# Mutations in a nanobody designed against a DUF4926 domain

The target is a DUF4926 domain-containing protein from the Bacillus cereus group.

Target sequence: MFKIGDMVKVVRENQSGEIGEHNIDEGTIGKIVNVFVDEEFADGVCVTNFEVTFDEEPDNIYFEAGALILAE

Starting nanobody, numbered sequentially: QVQLVESGGGLVQAGGSLRLSCAASGRTFSKYTVGWFRQAQGKEREFVATIRSNGGRTYYTNSVKGRFTISRDDATNTVYLQMNSLKPEDTAIYYCAAVRYGGPFFGSSERLYIYWGQGTQVTVSS

Here is the predicted structure of the unmutated complex.
Amino acid sequence: MFKIGDMVKVVRENQSGEIGEHNIDEGTIGKIVNVFVDEEFADGVCVTNFEVTFDEEPDNIYFEAGALILAE
Amino acid sequence: QVQLVESGGGLVQAGGSLRLSCAASGRTFSKYTVGWFRQAQGKEREFVATIRSNGGRTYYTNSVKGRFTISRDDATNTVYLQMNSLKPEDTAIYYCAAVRYGGPFFGSSERLYIYWGQGTQVTVSS
């Protein structure tokens, strides 16, 4: 499970649903700055969300675990 | 920073219609998931509707399904909430909110939205 401070890489192949809605290129490295454990979404779906910051990107962006891998 | 400004609120008789607008300044809205929330006097703010970026998939709370339509016009950087068949219980301050979200689900919790507007009042008289 990812934690605050982890460096992560955006991946496309592990993402459920529609790919590319965040408009961050696959392979981009960011840092986790917040974790919302088991946050309830519509239809009662509970998923952990990760807030990720990227260099040169003014917005932090929310991802689910399946869209990220640990970066080296 | 992104600034959001709601407009289009007002007083309307039950059964009537209003269209709310949410305009963004400072950045292009097309990358954002945008939601509408509302807060009636003395109550907690509640989710109304959300529209995803790219592709425009939508989700509505049950009490507004079939009556409200959320839409977006990325060319004018604006999101709309068309409210038809209004009822007195729709009376509230309506807020738009935005976030960049890469997952497949519909964010219905206000914690999932980063940027917020100031609100616009909708009053439905019987």
């Amino acid at each position: 499970m990812f934690k605050i401070g982890d460096m992560v890489k955006v991946v496309r192949e592990n993402q459920s649903g529609e790919i590319g809605e965040h408009n961050i290129d696959e392979g981009t490295i960011g840092k986790i700055v917040n974790v919302f454990v088991d946050e309830e979404f519509a239809d009662g779906v509970c998923v952990t969300n990760f807030e990720v910051t990227f260099d040169e990107e003014p917005d932090n962006i929310y991802f689910e675990a399946g869209a990220l891998i640990l970066a080296e | 920073q992104v600034q959001l400004v709601e407009s289009g609120g007002g007083l309307v008789q039950a059964g009537g219609s209003l269209r709310l607008s949410c305009a963004a300044s400072g950045r292009t809205f097309s990358k954002y998931t945008v939601g509408w929330f509302r807060q009636a006097q003395g109550k907690e703010r509640e989710f109304v509707a959300t529209i995803r970026s790219n592709g425009g998939r939508t989700y509505y709370t049950n009490s507004v399904k079939g009556r409200f339509t959320i839409s977006r016009d990325d060319a004018t950087n604006t999101v709309y909430l068309q409210m038809n068949s209004l009822k007195p219980e729709d009376t509230a301050i309506y807020y738009c909110a935005a976030v960049r979200y890469g997952g497949p689900f519909f964010g219905s919790s206000e914690r999932l939205y980063i940027y917020w507007g100031q609100g616009t009042q909708v009053t439905v008289s019987s």

Nothing here is measured; all structures and effects on binding are computed predictions.

## The face around target Tyr62

Round 1 puts phenylalanine in place of Tyr101, asparagine in place of Ser109 and arginine in place of Leu112, all in CDR3. Tyr101 and Leu112 lie against target Tyr62, while Ser109 and Leu112 contact target Glu39. Predicted affinity is far lower than that of the parent sequence, the best design so far. No reliable pose emerges, leaving the cause unresolved.

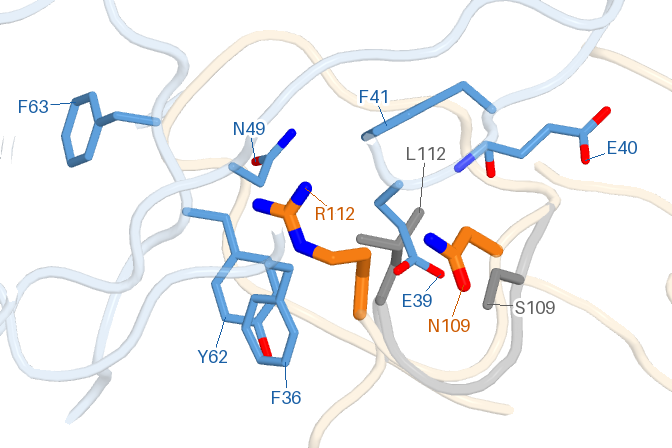
Arg112 and Asn109, overlaid on the parent pose near target Phe36, Glu39 and Tyr62, with old side chains gray, new ones orange and target residues blue. Here and below, any dashes link polar atoms that lie close in one sampled model; the text follows the consensus of the predictions, so the two can differ.

Round 2 introduces valine in place of Arg27 (CDR1), which forms a salt bridge with target Asp59, and leucine in place of Ile114, which rests on target Tyr62. The modelled interaction loses strength against the parent sequence. The pose is uncertain, but valine cannot supply the charge pairing.

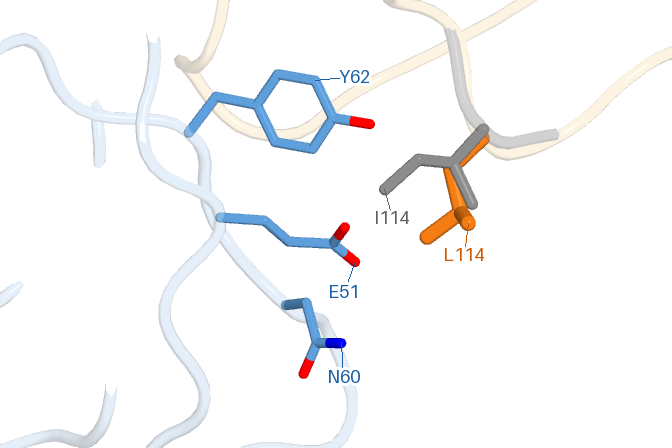
Leu114, overlaid on the parent pose near target Asn60 and Tyr62.

Round 3 has isoleucine in place of Val99 and tryptophan in place of Tyr101, both neighbors of target Tyr62, and tyrosine in place of Ser108, which grazes target Glu40 to Ala42. If these mutations were made, binding would probably be severely compromised. The variant cannot be placed reliably; three larger side chains may crowd the interface.

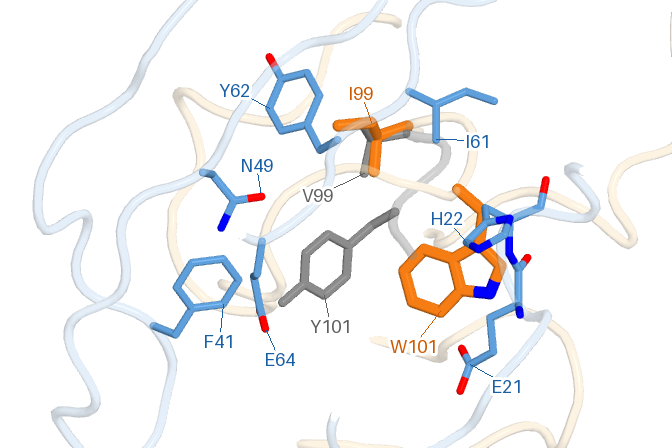
Trp101 and Ile99, overlaid on the parent pose near target Tyr62 and Glu64.

Round 4 puts isoleucine in place of both Gly102, whose backbone hydrogen-bonds to that of target Tyr62, and Leu112, which touches target Glu39 and Tyr62. Against the target, the pair makes for a far better predicted binder and becomes the parent sequence. In a shifted pose, Ile102 meets target Asn23, Ile61 and Phe63 and pairs its backbone with both Tyr62 and Glu64. Ile112 lies against target Phe36, Asn49 and Tyr62. Added nonpolar contact and longer strand pairing, which β-branched residues suit, plausibly outweigh the lost salt bridges to target Glu21 and Asp59, though neither mutation is tested alone.

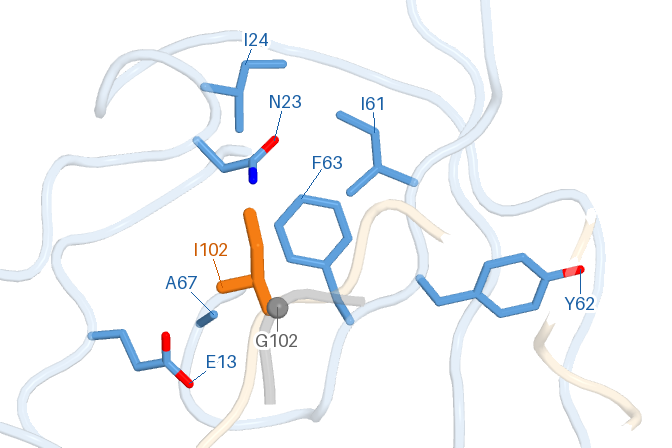
Isoleucine in place of Gly102, near target Asn23, Ile61, Tyr62 and Phe63.

## Target Glu64 and the Glu40 loop

Round 5 introduces aspartate in place of Pro104, which touches target Gln15 and Glu64, and threonine in place of Ser108, now hydrogen-bonded to target Glu40 and Phe41. Predicted affinity falls far below that of the parent sequence. The pose shifts, Thr108 loses those bonds, and the binder's Arg100 no longer pairs with the target Tyr62 backbone. Asp104 sits near target Glu64 without a positive partner, so repulsion may contribute.

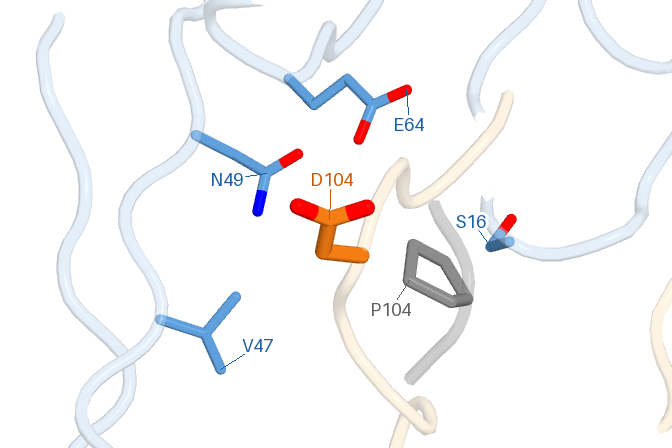
Aspartate in place of Pro104, near target Val47, Asn49 and Glu64, with the parent overlaid on the new pose.

Round 6 again has threonine in place of Ser108, now with serine in place of Ile114, a contact of target Tyr62. The modelled interaction keeps roughly the strength of the parent sequence, which is retained. Both new residues only brush the target, while the binder's Arg100 regains its salt bridge to target Asp59. The original side chains seem dispensable, making threonine an unlikely sole cause of the previous loss.

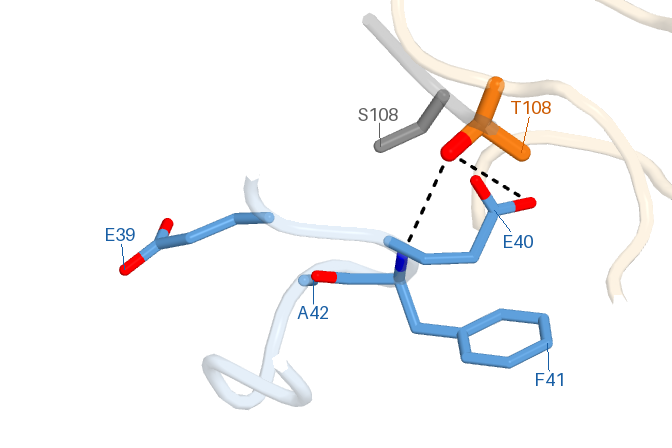
Threonine in place of Ser108, near target Glu40 and Phe41.

## Target Asn23 and the CDR3 contacts

Round 7 puts glutamate in place of Lys31 (CDR1), phenylalanine in place of Tyr101 and tyrosine in place of Phe106. Lys31 contacts target Asn23, Tyr101 hydrogen-bonds to target Asn49 and Glu64, and Phe106 leans on target Phe41. With these mutations, binding would probably be badly compromised. No dependable pose results, but removing a hydroxyl and adding negative charge against an acidic target could both be costly.

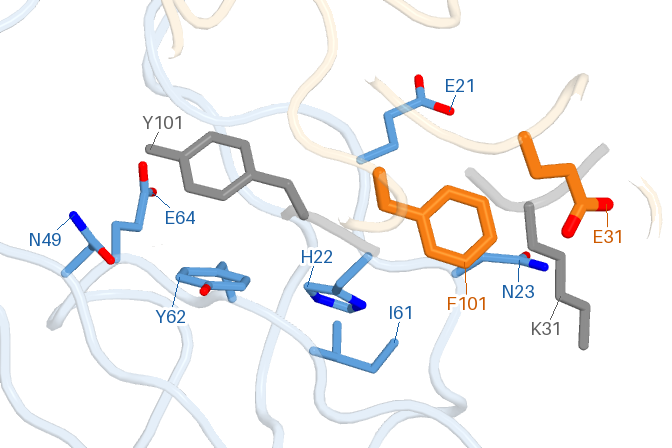
Phe101 and Glu31, with target Asn23, Asn49 and Glu64.

Round 8 introduces aspartate in place of Ile102, which lies against target Asn23, Ile61 and Phe63, and valine in place of Phe106, beside target Phe41. The combination makes for a worse predicted binder. Asp102 hydrogen-bonds to the target Asn23 backbone but loses Ile61 and the pairing with Glu64, suggesting that this site prefers a nonpolar group. Val106 keeps target Phe41 but drops a backbone bond to Glu40.

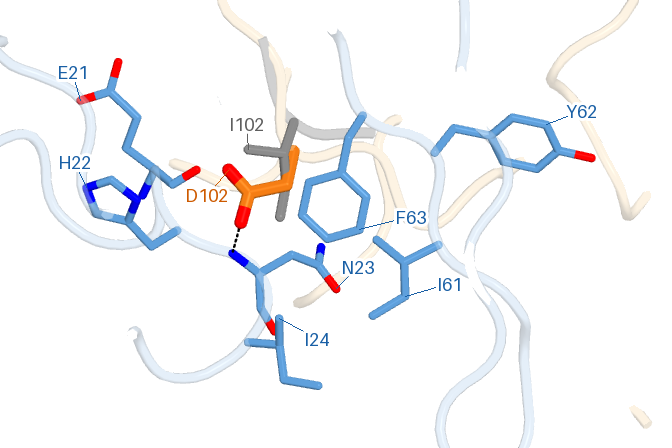
Aspartate in place of Ile102, near target Asn23, Ile61 and Phe63.

Round 9 has threonine in place of Lys31, glycine in place of Ser109 and histidine in place of Arg111. Lys31 contacts target Asn23, Ser109 hydrogen-bonds to target Asp38, and Arg111 pairs with that aspartate while resting on target Phe36. Computed affinity is much lower than that of the parent sequence. Thr31 touches target His22 instead, Gly109 scarcely reaches Asp38, and His111 keeps only a hydrogen bond to it. Thinner contacts and two lost positive charges are plausible causes.

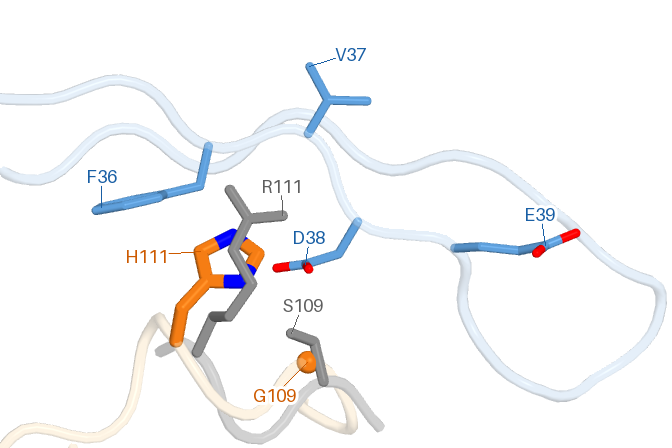
His111 and Gly109, near target Phe36 and Asp38.

Round 10 puts isoleucine in place of Arg100 and lysine in place of Gly103. Arg100 forms a salt bridge with target Glu57, hydrogen-bonds to Asn23 and lies along Ile61, whereas Gly103 just skims target Glu13 and Glu64. The predicted interaction loses much of its strength. Its geometry is unresolved, but isoleucine cannot reproduce arginine's polar contacts.

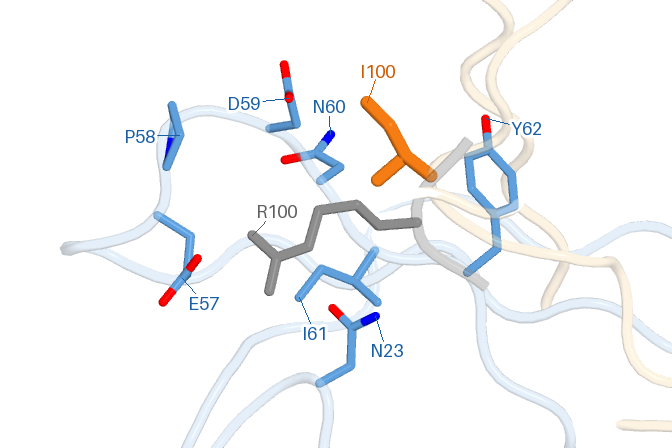
Ile100, overlaid on the parent pose near target Asn23, Glu57 and Ile61.

Round 11 alters the same contacts, with leucine in place of Arg100 and arginine in place of Gly103. Binding would probably be greatly compromised here too, and again no pose is trustworthy. A positive charge at 103 apparently cannot replace the one at 100, or position 103 lacks room for a side chain.

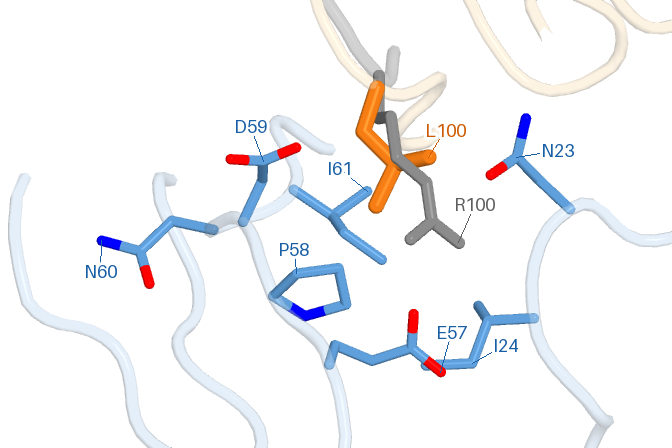
Leu100, overlaid on the parent pose near target Asn23, Glu57 and Asp59.

## The target segment from Phe36 to Phe41

Round 12 introduces tyrosine in place of Phe106, which contacts target Glu40 and Phe41, and asparagine in place of Arg111, the partner of target Phe36 and Asp38. These make for a much worse predicted binder. Tyr106 preserves the old contacts, Asn111 reduces the salt bridge to a hydrogen bond, and the binder's Tyr101 loses target Glu64. The missing charge may matter, although these modest changes do not fully explain so large a drop.

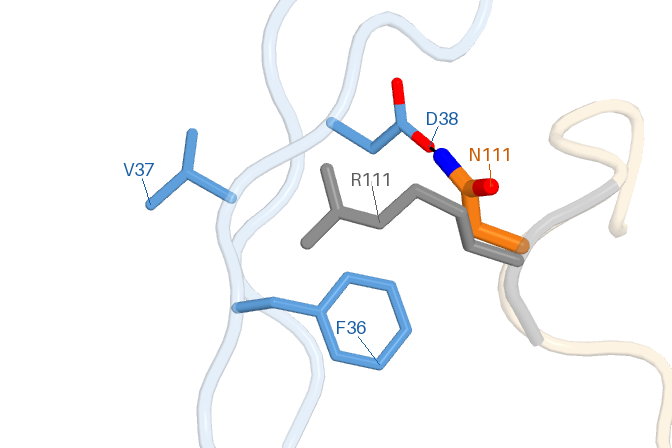
Asparagine in place of Arg111, near target Phe36 and Asp38.

Round 13 has glycine in place of Lys31, beside target Asn23, and phenylalanine in place of Ser108, bonded to target Glu40 and Phe41. Predicted affinity is far below that of the parent sequence. With no credible pose, lost lysine contact and excess bulk at 108 both remain possible explanations.

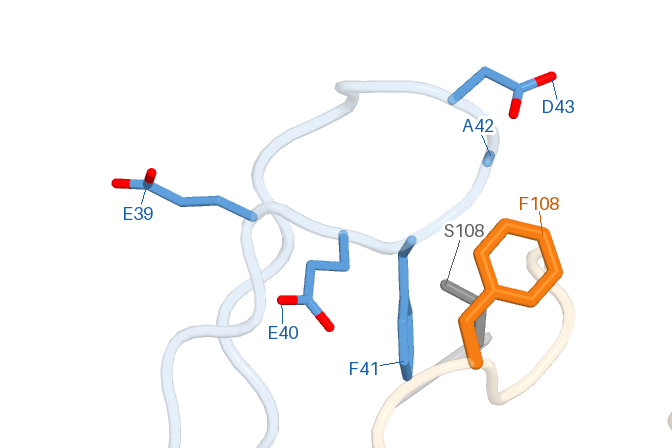
Phenylalanine in place of Ser108, near target Glu40 and Phe41.

## The target loop from Arg12 to Asn23

Round 14 puts glycine in place of Asn54 and serine in place of Arg57, CDR2 residues that graze target Glu18 and Gln15/Ser16, respectively. It also puts aspartate in place of Pro104, which touches target Gln15 and Glu64. The modelled interaction gains strength, and this variant becomes the parent sequence. Gly54 and Ser57 make little or no contact. Asp104 is still near target Glu64 but, unlike in round 5, forms a salt bridge with Arg12 and a hydrogen bond with Ser16. The binder's Thr33 and Arg52 also engage target Gln15. Smaller CDR2 residues may permit this arrangement, so aspartate cannot be credited alone.

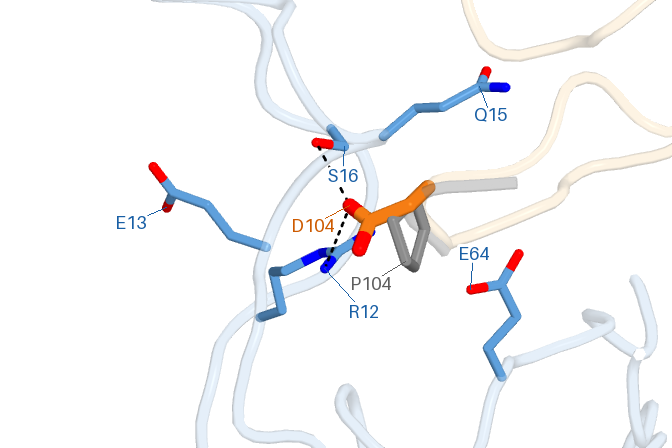
Aspartate in place of Pro104, near target Arg12, Ser16 and Glu64.

Round 15 introduces histidine in place of Lys31, lysine in place of Tyr32 and arginine in place of Gly103. The first two hydrogen-bond to target Asn23 and Asp59, respectively, and the Gly103 backbone now bonds to target Arg12 and Ser16. If these mutations were made, binding would probably be heavily compromised. The pose is indeterminate; arginine may disrupt glycine's close approach, and the CDR1 contacts may also suffer.

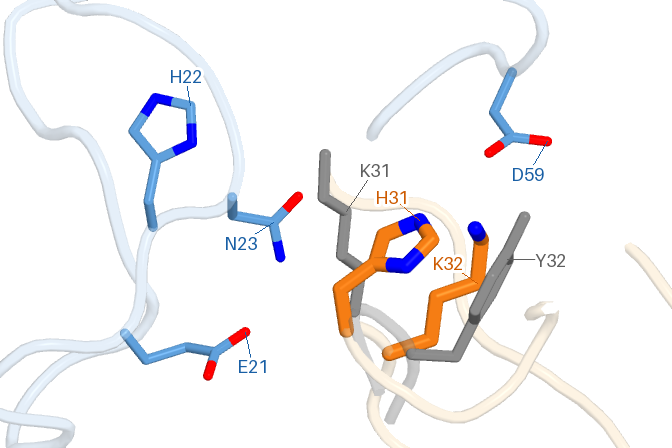
His31 and Lys32, overlaid on the parent pose near target Asn23 and Asp59.

Round 16 has arginine in place of Gly54, which skirts target Glu18, and tyrosine in place of Ser109, hydrogen-bonded to target Asp38. The pair makes for a worse predicted binder. Arg54 reaches target Asn14 and His22 without forming a salt bridge, and Tyr109 touches Asp38 without a hydrogen bond. The binder's Thr33 and Arg52 lose their bonds to target Gln15 and Ser16, suggesting that added bulk displaces useful polar contacts.

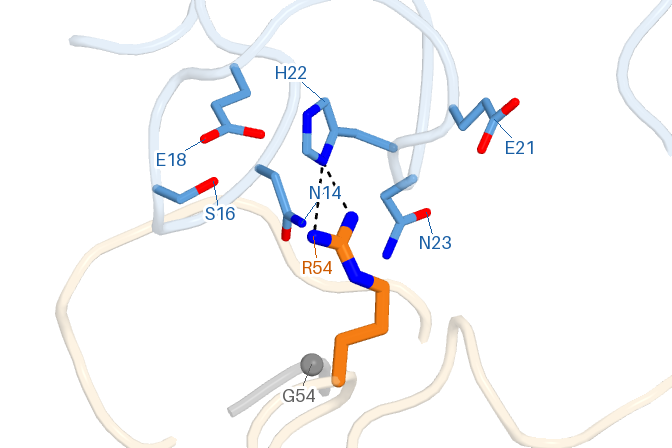
Arginine in place of Gly54, near target Asn14, Glu18 and His22.

## The whole interface

The best design is the round 14 variant, carrying Gly54, Ser57, Ile102, Asp104 and Ile112. It is predicted to bind far better than the starting nanobody, with moderate confidence in its interface.

Final sequence: QVQLVESGGGLVQAGGSLRLSCAASGRTFSKYTVGWFRQAQGKEREFVATIRSGGGSTYYTNSVKGRFTISRDDATNTVYLQMNSLKPEDTAIYYCAAVRYIGDFFGSSERIYIYWGQGTQVTVSS

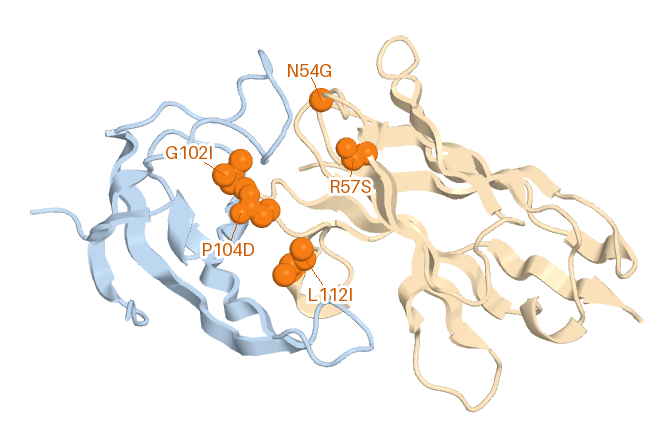
The final complex, with the target pale blue, the binder pale orange and side chains that differ from the start as orange spheres.

The predictions favor a CDR3 whose backbone pairs with target Tyr62 and Glu64, with nonpolar side chains at 102 against target Phe63 and at 112 against target Phe36 and Tyr62. They favor keeping Arg100 for target Glu57, Asp59 and Asn23, Tyr101 for target Tyr62 and Glu64, and glycine at 103. Arg27, Lys31, Tyr32, Ser109 and Arg111 also appear worth retaining, although every mutation is tested in combination. Aspartate at 104 is favored only alongside small residues at 54 and 57, where it reaches target Arg12. The predictions disfavor aromatic bulk at 108 and 109, long basic side chains at 103, and acidic groups left without a positive partner on this largely acidic surface.